Designing a nanobody against the toxin RelG

The target is toxin RelG from unclassified Bacteroidales: MYNVIFSKKAEKMLNKLPNDYYRLIKRHISSLEQNPRPFGYCKLVGSDDKYRIRTGDYRVVYSIKDDVLTVKVIKIDHRSEVYRV

The starting nanobody, numbered sequentially along the chain: QVQLVESGGGLVQAGGSLRLSCAASGSLDTGFVMGWYRQAPGKQRELVAAILIFGRIKYADSVKGRFTLSRDNAKNTVYLQMNSLKPEDTAVYYCNVWDDEDYWGQGTQVTVSS

Computed backbone of the complex, before any changes:
Amino acid sequence: MYNVIFSKKAEKMLNKLPNDYYRLIKRHISSLEQNPRPFGYCKLVGSDDKYRIRTGDYRVVYSIKDDVLTVKVIKIDHRSEVYRV
Amino acid sequence: QVQLVESGGGLVQAGGSLRLSCAASGSLDTGFVMGWYRQAPGKQRELVAAILIFGRIKYADSVKGRFTLSRDNAKNTVYLQMNSLKPEDTAVYYCNVWDDEDYWGQGTQVTVSS
């Protein structure tokens, strides 16, 4: 079972979210405790330990350190047209 | 950019004690993991102890009951109290901070003579 910690940036964004998105994102982040590599995760290009998941209109970027069973949520960004794939 | 200042290594007889310290400074976020790894000659670097959230501490099985990790939050400093030292504890000990990337100290030699 993984521990989840937050960057200052991610925590600030989480506190700004509308209630619906806050609950949805919290649910997805809590599921990372059980499985840090869930369905729909993607590894970020050029990184060994950074990943993302999509939660509605938001993207959650996080990193994993398996040695200490810890996930760090790095940032939560609103999806934009610029990063469409 | 994180700087780590380690101290406390040295030579000690089996059964003895040492206290390592590591102070972290620089661009640290509010969420990070601090701890110690060690590497003996011819072996891979291994986790010794790390402080997790809510003060939970993970220890390697080989050091449980002998080593105690503690933290001074005001100084971003961790201490590794190593008691009942054995020759197999001989290694270079590295301070580690994980803040979405790994930061490592220069290492401090711990040598336990029989």
């Amino acid at each position: 079972m993984y521990n989840v910690i937050f960057s200052k940036k991610a925590e600030k964004m989480l506190n700004k979210l509308p209630n619906d998105y806050y609950r949805l994102i919290k649910r997805h982040i809590s599921s990372l405790e059980q499985n840090p590599r869930p369905f729909g995760y993607c590894k970020l290009v050029g990184s060994d330990d950074k990943y993302r998941i999509r939660t509605g209109d938001y993207r959650v970027v996080y990193s994993i350190k398996d040695d200490v069973l810890t996930v760090k949520v790095i940032k939560i960004d609103h999806r934009s047209e610029v990063y469409r794939v | 950019q994180v700087q780590l200042v380690e101290s406390g290594g040295g030579l000690v007889q089996a059964g003895g004690s040492l206290r390592l310290s590591c102070a972290a400074s620089g661009s640290l976020d509010t969420g990070f993991v601090m701890g110690w790894y060690r590497q003996a000659p011819g072996k891979q670097r291994e986790l010794v102890a790390a402080i997790l959230i809510f003060g939970r501490i993970k220890y390697a099985d080989s050091v449980k009951g002998r080593f105690t990790l503690s933290r001074d939050n005001a100084k971003n400093t961790v201490y590794l109290q190593m008691n009942s030292l054995k020759p197999e504890d001989t290694a270079v000990y590295y301070c580690n901070v994980w803040d979405d990337e790994d930061y490592w100290g220069q290492g401090t030699q711990v040598t336990v003579s029989s």

All structures and binding effects here are computed by a model rather than measured.

Q: The binder's Lys58, in CDR2, only grazes the target's Asp67 and Val68. Does Lys58→Tyr reduce predicted affinity?

A: No, predicted affinity stays about the same, and the starting design remains the current lead. Tyr58 hydrogen-bonds to the target's Asn3 and Val68 backbone and rests against Val68, while the binder's Ile53 leaves the target's Ile5. New contacts need not add up to a gain.

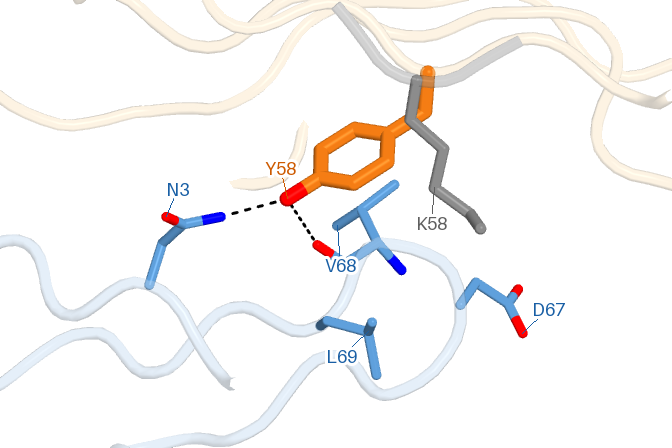
Lys58→Tyr near the target's Asn3, Asp67 and Val68, with the old side chain gray, the new one orange and target residues blue. The close-ups each come from a single predicted structure, whose polar contacts are dashed; the text counts only contacts that most of the models share.

Q: The binder's Asp100, in CDR3, lies against the target's Ile74 and makes a backbone hydrogen bond to its Lys50. In which direction does Asp100→Ile push predicted binding?

A: Upward, and this candidate becomes the current lead. Ile100 keeps those partners, and the binder's Thr30 and Lys58 gain hydrogen bonds elsewhere. A compact, nonpolar side chain probably suits the greasy Ile74 better than a carboxylate does.

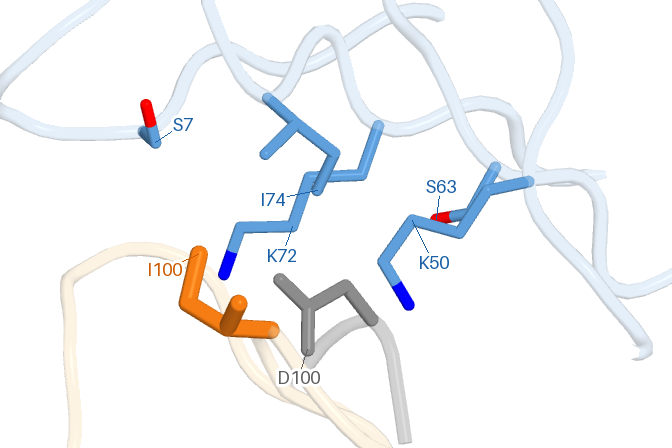
Asp100→Ile with the target's Lys50, Lys72 and Ile74.

Q: In the binder's CDR1, Asp29 touches the target's Ser7 and Lys8, hydrogen-bonding to the latter's backbone, and Gly31 brushes Ile5 and Lys72. In CDR2, Leu52 meets the target's Val68. Asp29→Tyr + Gly31→Trp + Leu52→Pro: keep or toss?

A: Toss; predicted binding worsens greatly, and the model finds no reliable placement for the binder. The rings may crowd CDR1, or proline may distort CDR2, but the effects cannot be separated.

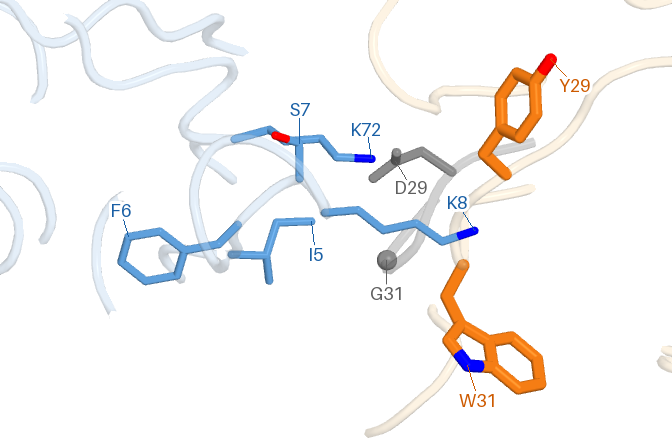
Gly31→Trp + Asp29→Tyr, laid onto the earlier design's pose, near the target's Ile5, Ser7, Lys8 and Lys72.

Q: The binder's Phe32, in CDR1, makes only glancing contact with the target's Lys72. Would a Phe32→Tyr candidate be expected to lose grip?

A: No, its predicted grip is about the same, so the current lead stands. Tyr32 is just as peripheral, and its added hydroxyl apparently finds no partner on the target.

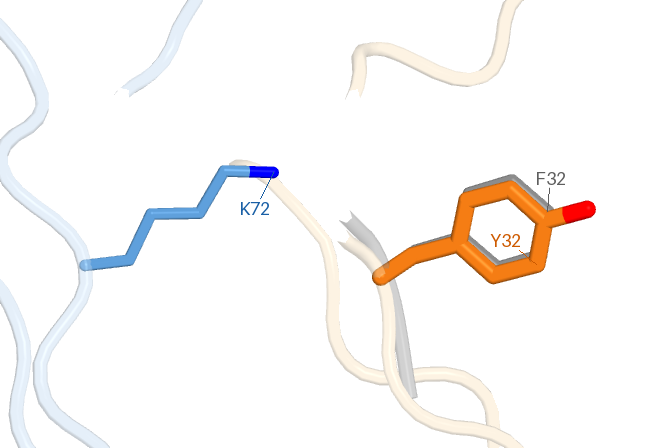
Phe32→Tyr beside the target's Lys72.

Q: The binder's Asp99, in CDR3, forms a salt bridge with the target's Lys72. Does Asp99→Gln bring stronger predicted binding than the current lead's?

A: No, predicted binding weakens sharply, and the edit is dropped. Gln99 scarcely reaches Lys72. The neutral amide cannot form a salt bridge, which is the likely cost.

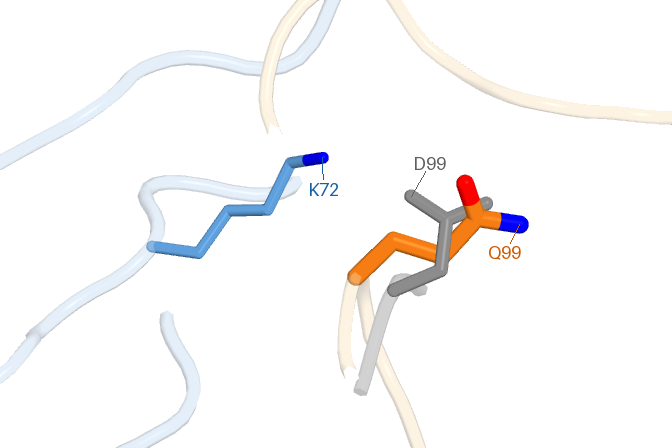
Asp99→Gln beside the target's Lys72.

Q: The binder's Leu52 touches the target's Val68, and Lys58 hydrogen-bonds to the backbone of its Asp67. In CDR3, Trp98 covers the target's strand residues Ser63, Ile64, Lys65, Thr70, Val71 and Lys72. How does Leu52→Ile + Lys58→Tyr + Trp98→Phe change predicted binding?

A: It boosts predicted binding, and the current lead takes on all three edits. Ile52 now meets the target's Asn3, while Tyr58 hydrogen-bonds to Asn3 and leans on Val68. Phe98 covers the same patch except Val71, so a smaller ring seems sufficient. Tyr58 alone made little difference earlier, and no single edit can claim the gain.

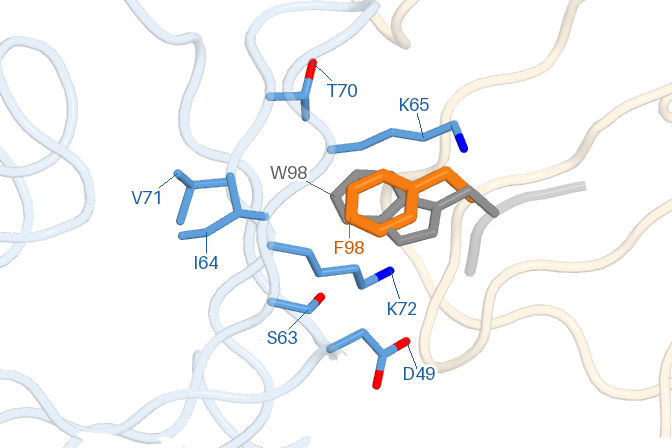
Trp98→Phe against the target's Ser63, Ile64, Lys65, Thr70, Val71 and Lys72.

Q: The binder's Ile52 touches the target's Asn3, Asn96 in CDR3 skims its Lys65, and Phe98 lies across its strands. Does Ile52→Gly + Asn96→Gln + Phe98→Pro reduce predicted affinity?

A: Yes, predicted affinity falls steeply, no dependable pose emerges, and the current lead stays. Proline removes a broad aromatic surface and constrains the backbone, making it a plausible but unproven cause.

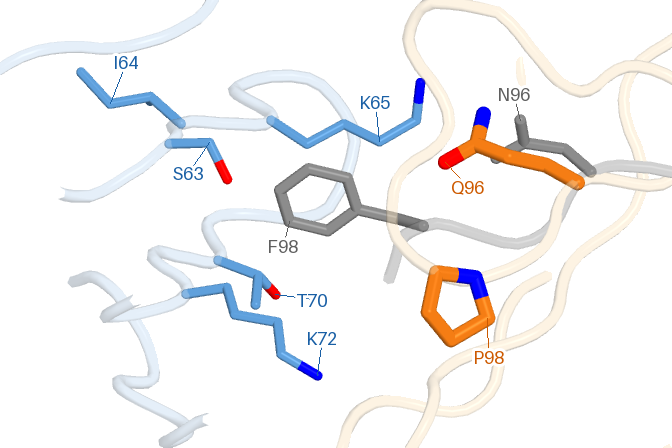
Phe98→Pro + Asn96→Gln, laid onto the earlier design's pose, near the target's Ser63, Lys65, Thr70 and Lys72.

Q: The binder's Asp99 still pairs with the target's Lys72. Which way does Asp99→Asn push predicted binding?

A: Far downward, so Asp99 stays. Asn99 has nearly the same shape and still hydrogen-bonds to Lys72. Taken with the glutamine result, this suggests that the negative charge itself matters.

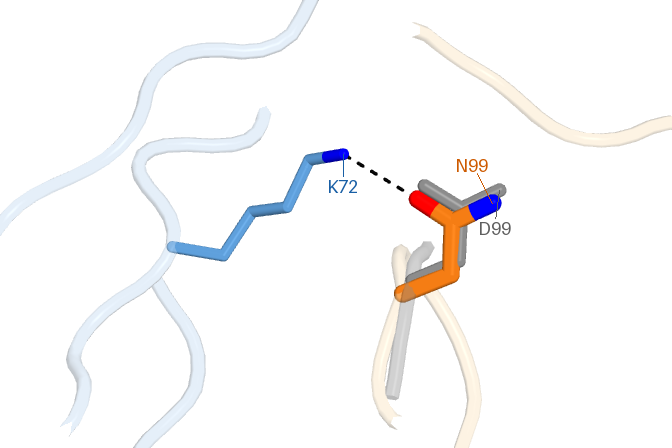
Asp99→Asn beside the target's Lys72.

Q: The binder's Asp29 touches the target's Ser7, bonds to the Lys8 backbone and forms a salt bridge with Lys72. Its neighbor Thr30 hydrogen-bonds to the target's Phe6 and Lys72, while Tyr58 engages the target's Asn3 and Val68. Asp29→His + Thr30→Tyr + Tyr58→Ser: keep or toss?

A: Toss; predicted binding is much worse, and the docking becomes uncertain. Losing an acid beside Lys72 may combine with losing the reach of tyrosine in CDR2.

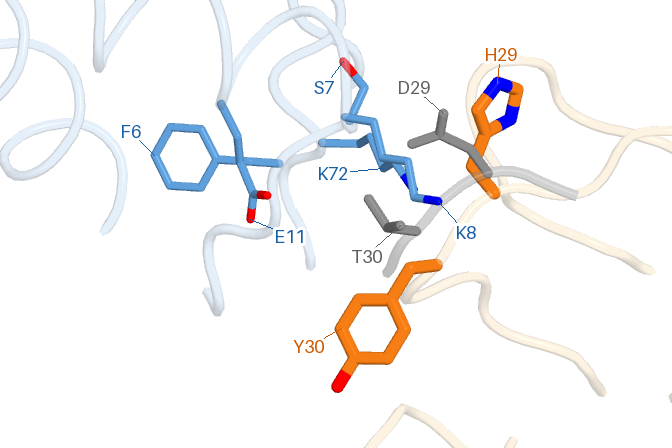
Thr30→Tyr + Asp29→His near the target's Phe6, Ser7, Lys8 and Lys72.

Q: The binder's Thr30 and Gly31 hydrogen-bond through their backbones to the target's Lys72, which Asp99 holds by charge. Thr30 also bonds to the target's Phe6 backbone. Would a Thr30→Val + Gly31→Ser + Asp99→Arg candidate be expected to lose grip?

A: Yes, its predicted grip loosens drastically, with no trustworthy pose, and it is set aside. Arginine would put a positive charge beside Lys72, which could be explanation enough, though the CDR1 edits may contribute.

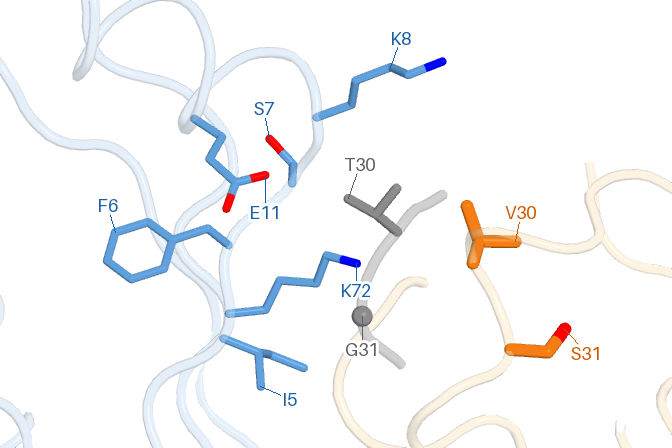
Thr30→Val + Gly31→Ser, laid onto the earlier design's pose, near the target's Ile5, Phe6 and Lys72.

Q: In the current lead, the binder's Ile100 only lightly touches the target's Ser7, Lys50, Lys72 and Ile74. Does Ile100→Tyr bring stronger predicted binding?

A: No, predicted binding weakens, and Ile100 stays. Tyr100 presses on Ser7 and Ile74 and makes a backbone hydrogen bond to Lys50, so the contacts do not explain the loss. Perhaps a smaller side chain fits with less strain.

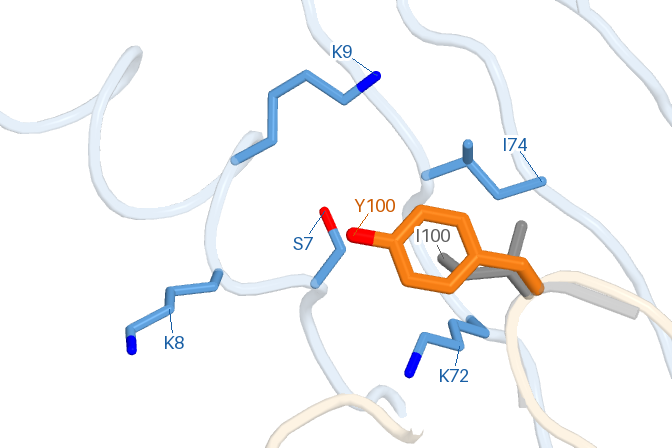
Ile100→Tyr near the target's Ser7, Lys72 and Ile74.

Q: The binder's Thr30 bonds to the target's Phe6 and Lys72, Ile52 meets its Asn3, and Ile100 sits loosely by its Ile74. Glu101, in CDR3, forms a salt bridge with the target's Lys50, close to the like-charged Asp49. What does Thr30→Glu + Ile52→Met + Ile100→Trp + Glu101→Trp do to predicted binding?

A: It erodes predicted binding severely, leaving no convincing pose, and nothing carries forward. Adjacent tryptophans may overfill this edge of the site, and tryptophan cannot supply the charge that paired with Lys50.

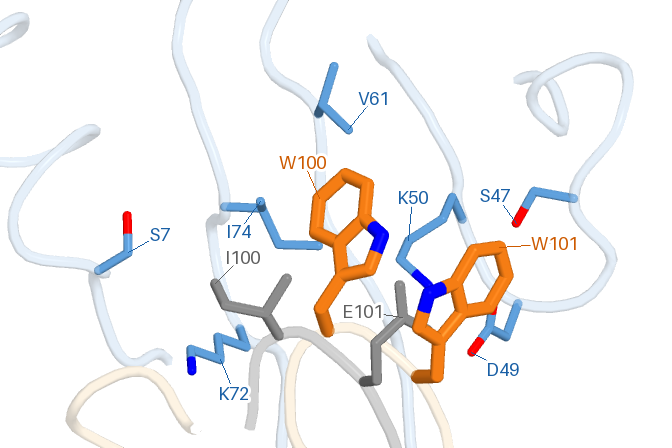
Ile100→Trp + Glu101→Trp near the target's Asp49, Lys50 and Ile74.

Q: The binder's Gly31 makes a backbone hydrogen bond to the target's Lys72, while Ile53, Phe54 and Arg56 in CDR2 have no lasting contact with the target. Does Gly31→Asp + Ile53→Thr + Phe54→Asn + Arg56→Lys reduce predicted affinity?

A: No, it raises predicted affinity, and this candidate becomes the current lead. Asp31 keeps the backbone bond and settles against the target's Ile5. Lys56 hydrogen-bonds to the target's Asn3, which Asn54 brushes, while Thr53 stays clear. The binder's Asn96 also bonds to the target's Lys65. Extra negative charge near Lys72 and a polar partner for Asn3 may each help, but the credit belongs to the set.

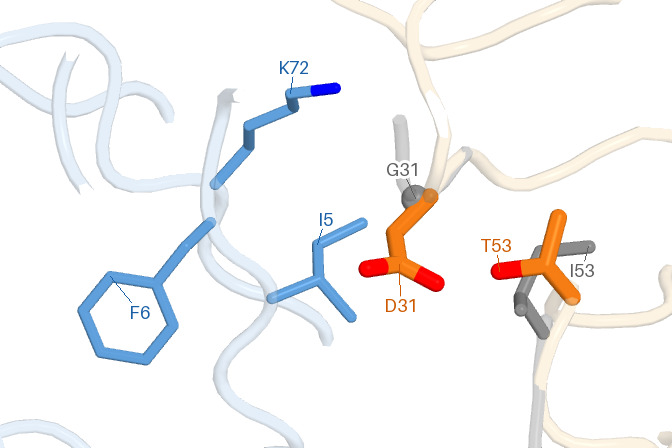
Gly31→Asp + Ile53→Thr with the target's Ile5, Phe6 and Lys72.

Q: The binder's Thr30 now just grazes the target's Lys8, Tyr58 holds its Asn3 and Val68, and Phe98 spans its strands. In which direction does Thr30→Trp + Tyr58→Ser + Phe98→Glu push predicted binding?

A: Steeply downward, with no credible pose, so the current lead holds. Although lysines flank position 98, glutamate probably cannot replace a flat ring lying across them. The other edits may share the blame.

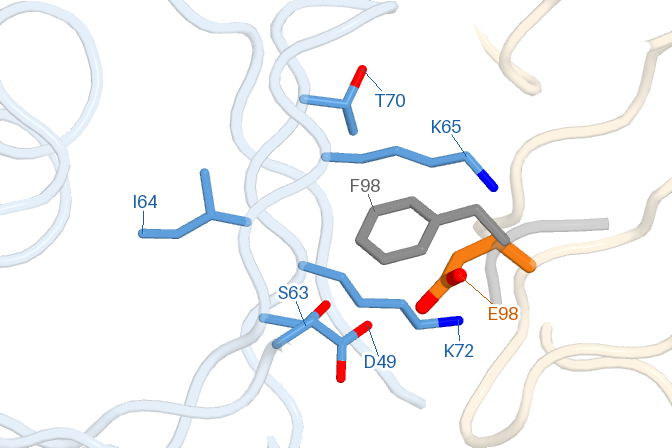
Phe98→Glu near the target's Ser63, Lys65, Thr70 and Lys72.

Q: The binder's Asp29 and CDR3 residue Asp102 form salt bridges with the target's Lys72 and Lys65, respectively. In CDR1, Thr30 skims the target's Lys8 and Val33 sits on its Val68 and Thr70. Asp29→Asn + Thr30→Gln + Val33→Arg + Asp102→Tyr: keep or toss?

A: Toss; predicted binding drops heavily, and the model cannot place the binder with confidence. Removing acids while forcing a long, positive side chain into a close-packed spot probably suits this lysine-rich face poorly.

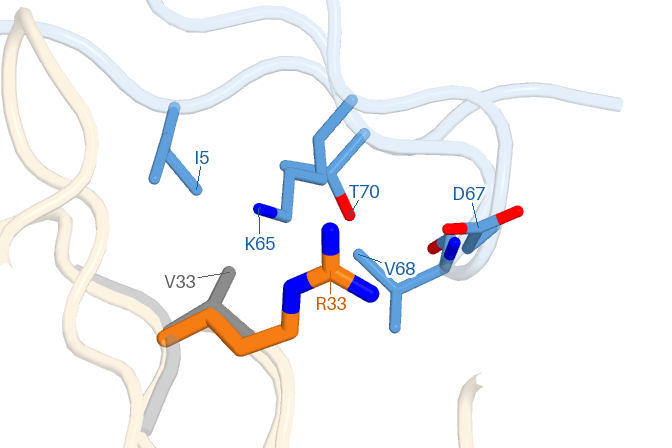
Val33→Arg, laid onto the earlier design's pose, near the target's Lys65, Val68 and Thr70.

Q: The binder's Asp31 contacts the target's Ile5 and Lys72, Ile52 and more faintly Asn54 touch its Asn3, and Asp102 pairs with its Lys65. Would an Asp31→Glu + Ile52→Thr + Asn54→Ile + Asp102→Asn candidate be expected to lose grip?

A: Yes, its predicted grip loosens, and it is not kept. Glu31 retains the old contacts and adds a hydrogen bond to the target's Phe6 backbone. However, Thr52 and Ile54 drift away from Asn3, and Asn102 offers Lys65 only a hydrogen bond. These losses presumably outweigh the addition.

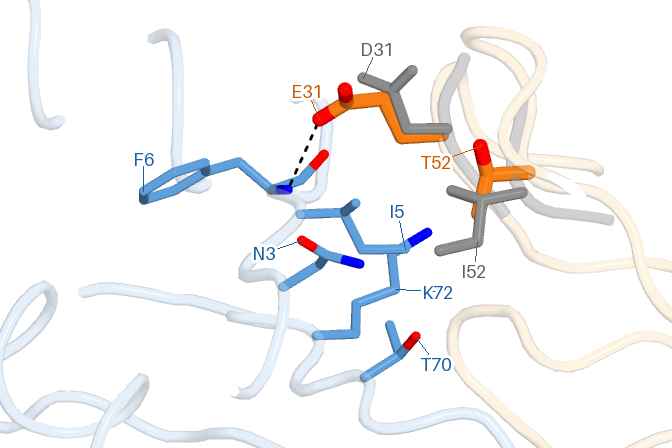
Asp31→Glu + Ile52→Thr near the target's Asn3, Ile5, Phe6 and Lys72.

Q: The binder's Thr30 brushes the target's Lys8, Val33 rests on its Val68 and Thr70, Phe98 covers its strands, and Glu101 pairs with its Lys50. Does Thr30→Ser + Val33→Leu + Phe98→Trp + Glu101→Asp bring stronger predicted binding than the current lead's?

A: No, predicted binding is far weaker, and the edits are discarded. Ser30 meets Lys8, Trp98 also reaches the target's Val71, and Asp101 keeps the salt bridge. Leu33 loses Thr70, and the binder's Asn96 releases the target's Lys65. Such modest shifts hardly explain the fall, though enlarging positions 33 and 98 together may crowd Thr70.

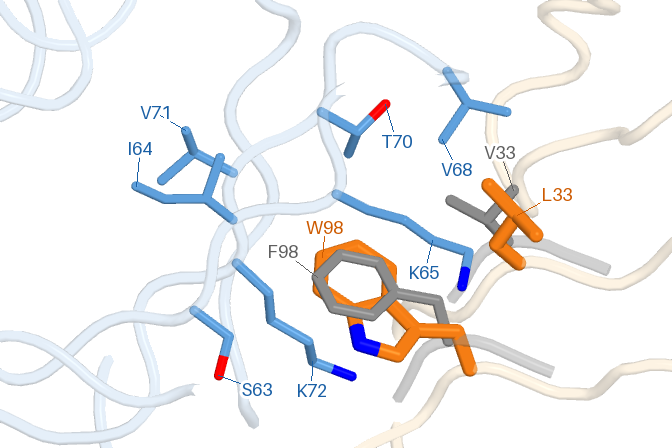
Phe98→Trp + Val33→Leu near the target's Lys65, Val68, Thr70 and Val71.

Q: The binder's Asp31 touches the target's Ile5 and Lys72, Phe32 grazes its Ile5, and Asp99 forms a salt bridge with its Lys72. How does Asp31→Phe + Phe32→Trp + Asp99→Tyr change predicted binding?

A: It erodes predicted binding badly, no reliable pose remains, and the current lead stands. Losing the charge at position 99 is again a likely cause, and added bulk in CDR1 may compound it.

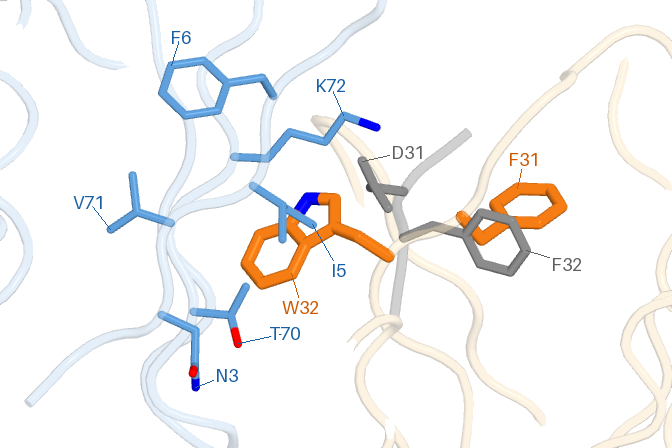
Phe32→Trp + Asp31→Phe, laid onto the earlier design's pose, near the target's Ile5, Thr70 and Lys72.

The best design overall carries Gly31→Asp + Leu52→Ile + Ile53→Thr + Phe54→Asn + Arg56→Lys + Lys58→Tyr + Trp98→Phe + Asp100→Ile. It is predicted to bind far better than the start, with a confidently modelled interface.

Its sequence is: QVQLVESGGGLVQAGGSLRLSCAASGSLDTDFVMGWYRQAPGKQRELVAAIITNGKIYYADSVKGRFTLSRDNAKNTVYLQMNSLKPEDTAVYYCNVFDIEDYWGQGTQVTVSS

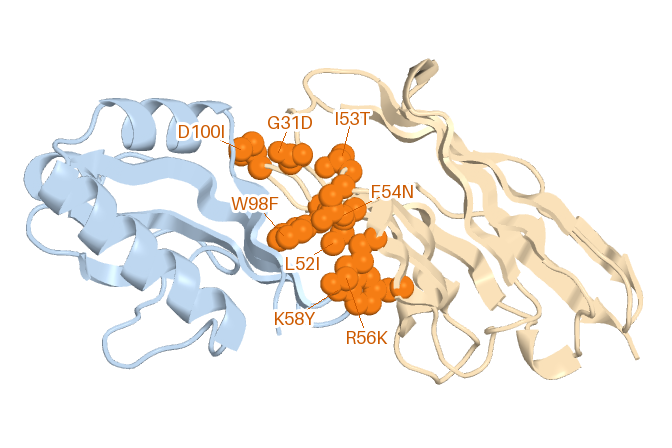
The whole final complex, with the target pale blue, the binder pale orange and side chains that differ from the start as orange spheres.

So what does RelG want from a binder? The predictions favor acids facing its lysines. The clearest case is the binder's Asp99 opposite the target's Lys72, where even similar amides fall far short. The binder's Asp29 also pairs with Lys72, Glu101 with the target's Lys50, and Asp102 with its Lys65, though these acids were changed only alongside other residues.

For packing, the predictions favor an aromatic ring at binder position 98, with phenylalanine sufficient, a small valine at 33 over the target's Val68 and Thr70, and a compact isoleucine at 100. The binder's Asp31 rests on the target's Ile5, and its Ile52, Lys56 and Tyr58 surround the target's Asn3. The framework residues Tyr37 and Leu47, never edited, meet the target's loop at Asp67 and Val68.

The predictions argue against neutralizing or reversing the binder's interface acids, replacing the ring at 98 with proline or glutamate, and adding large rings at positions 29 to 31 or 100, although much of that evidence comes from combined edits. They also warn that more contact does not reliably mean stronger predicted binding.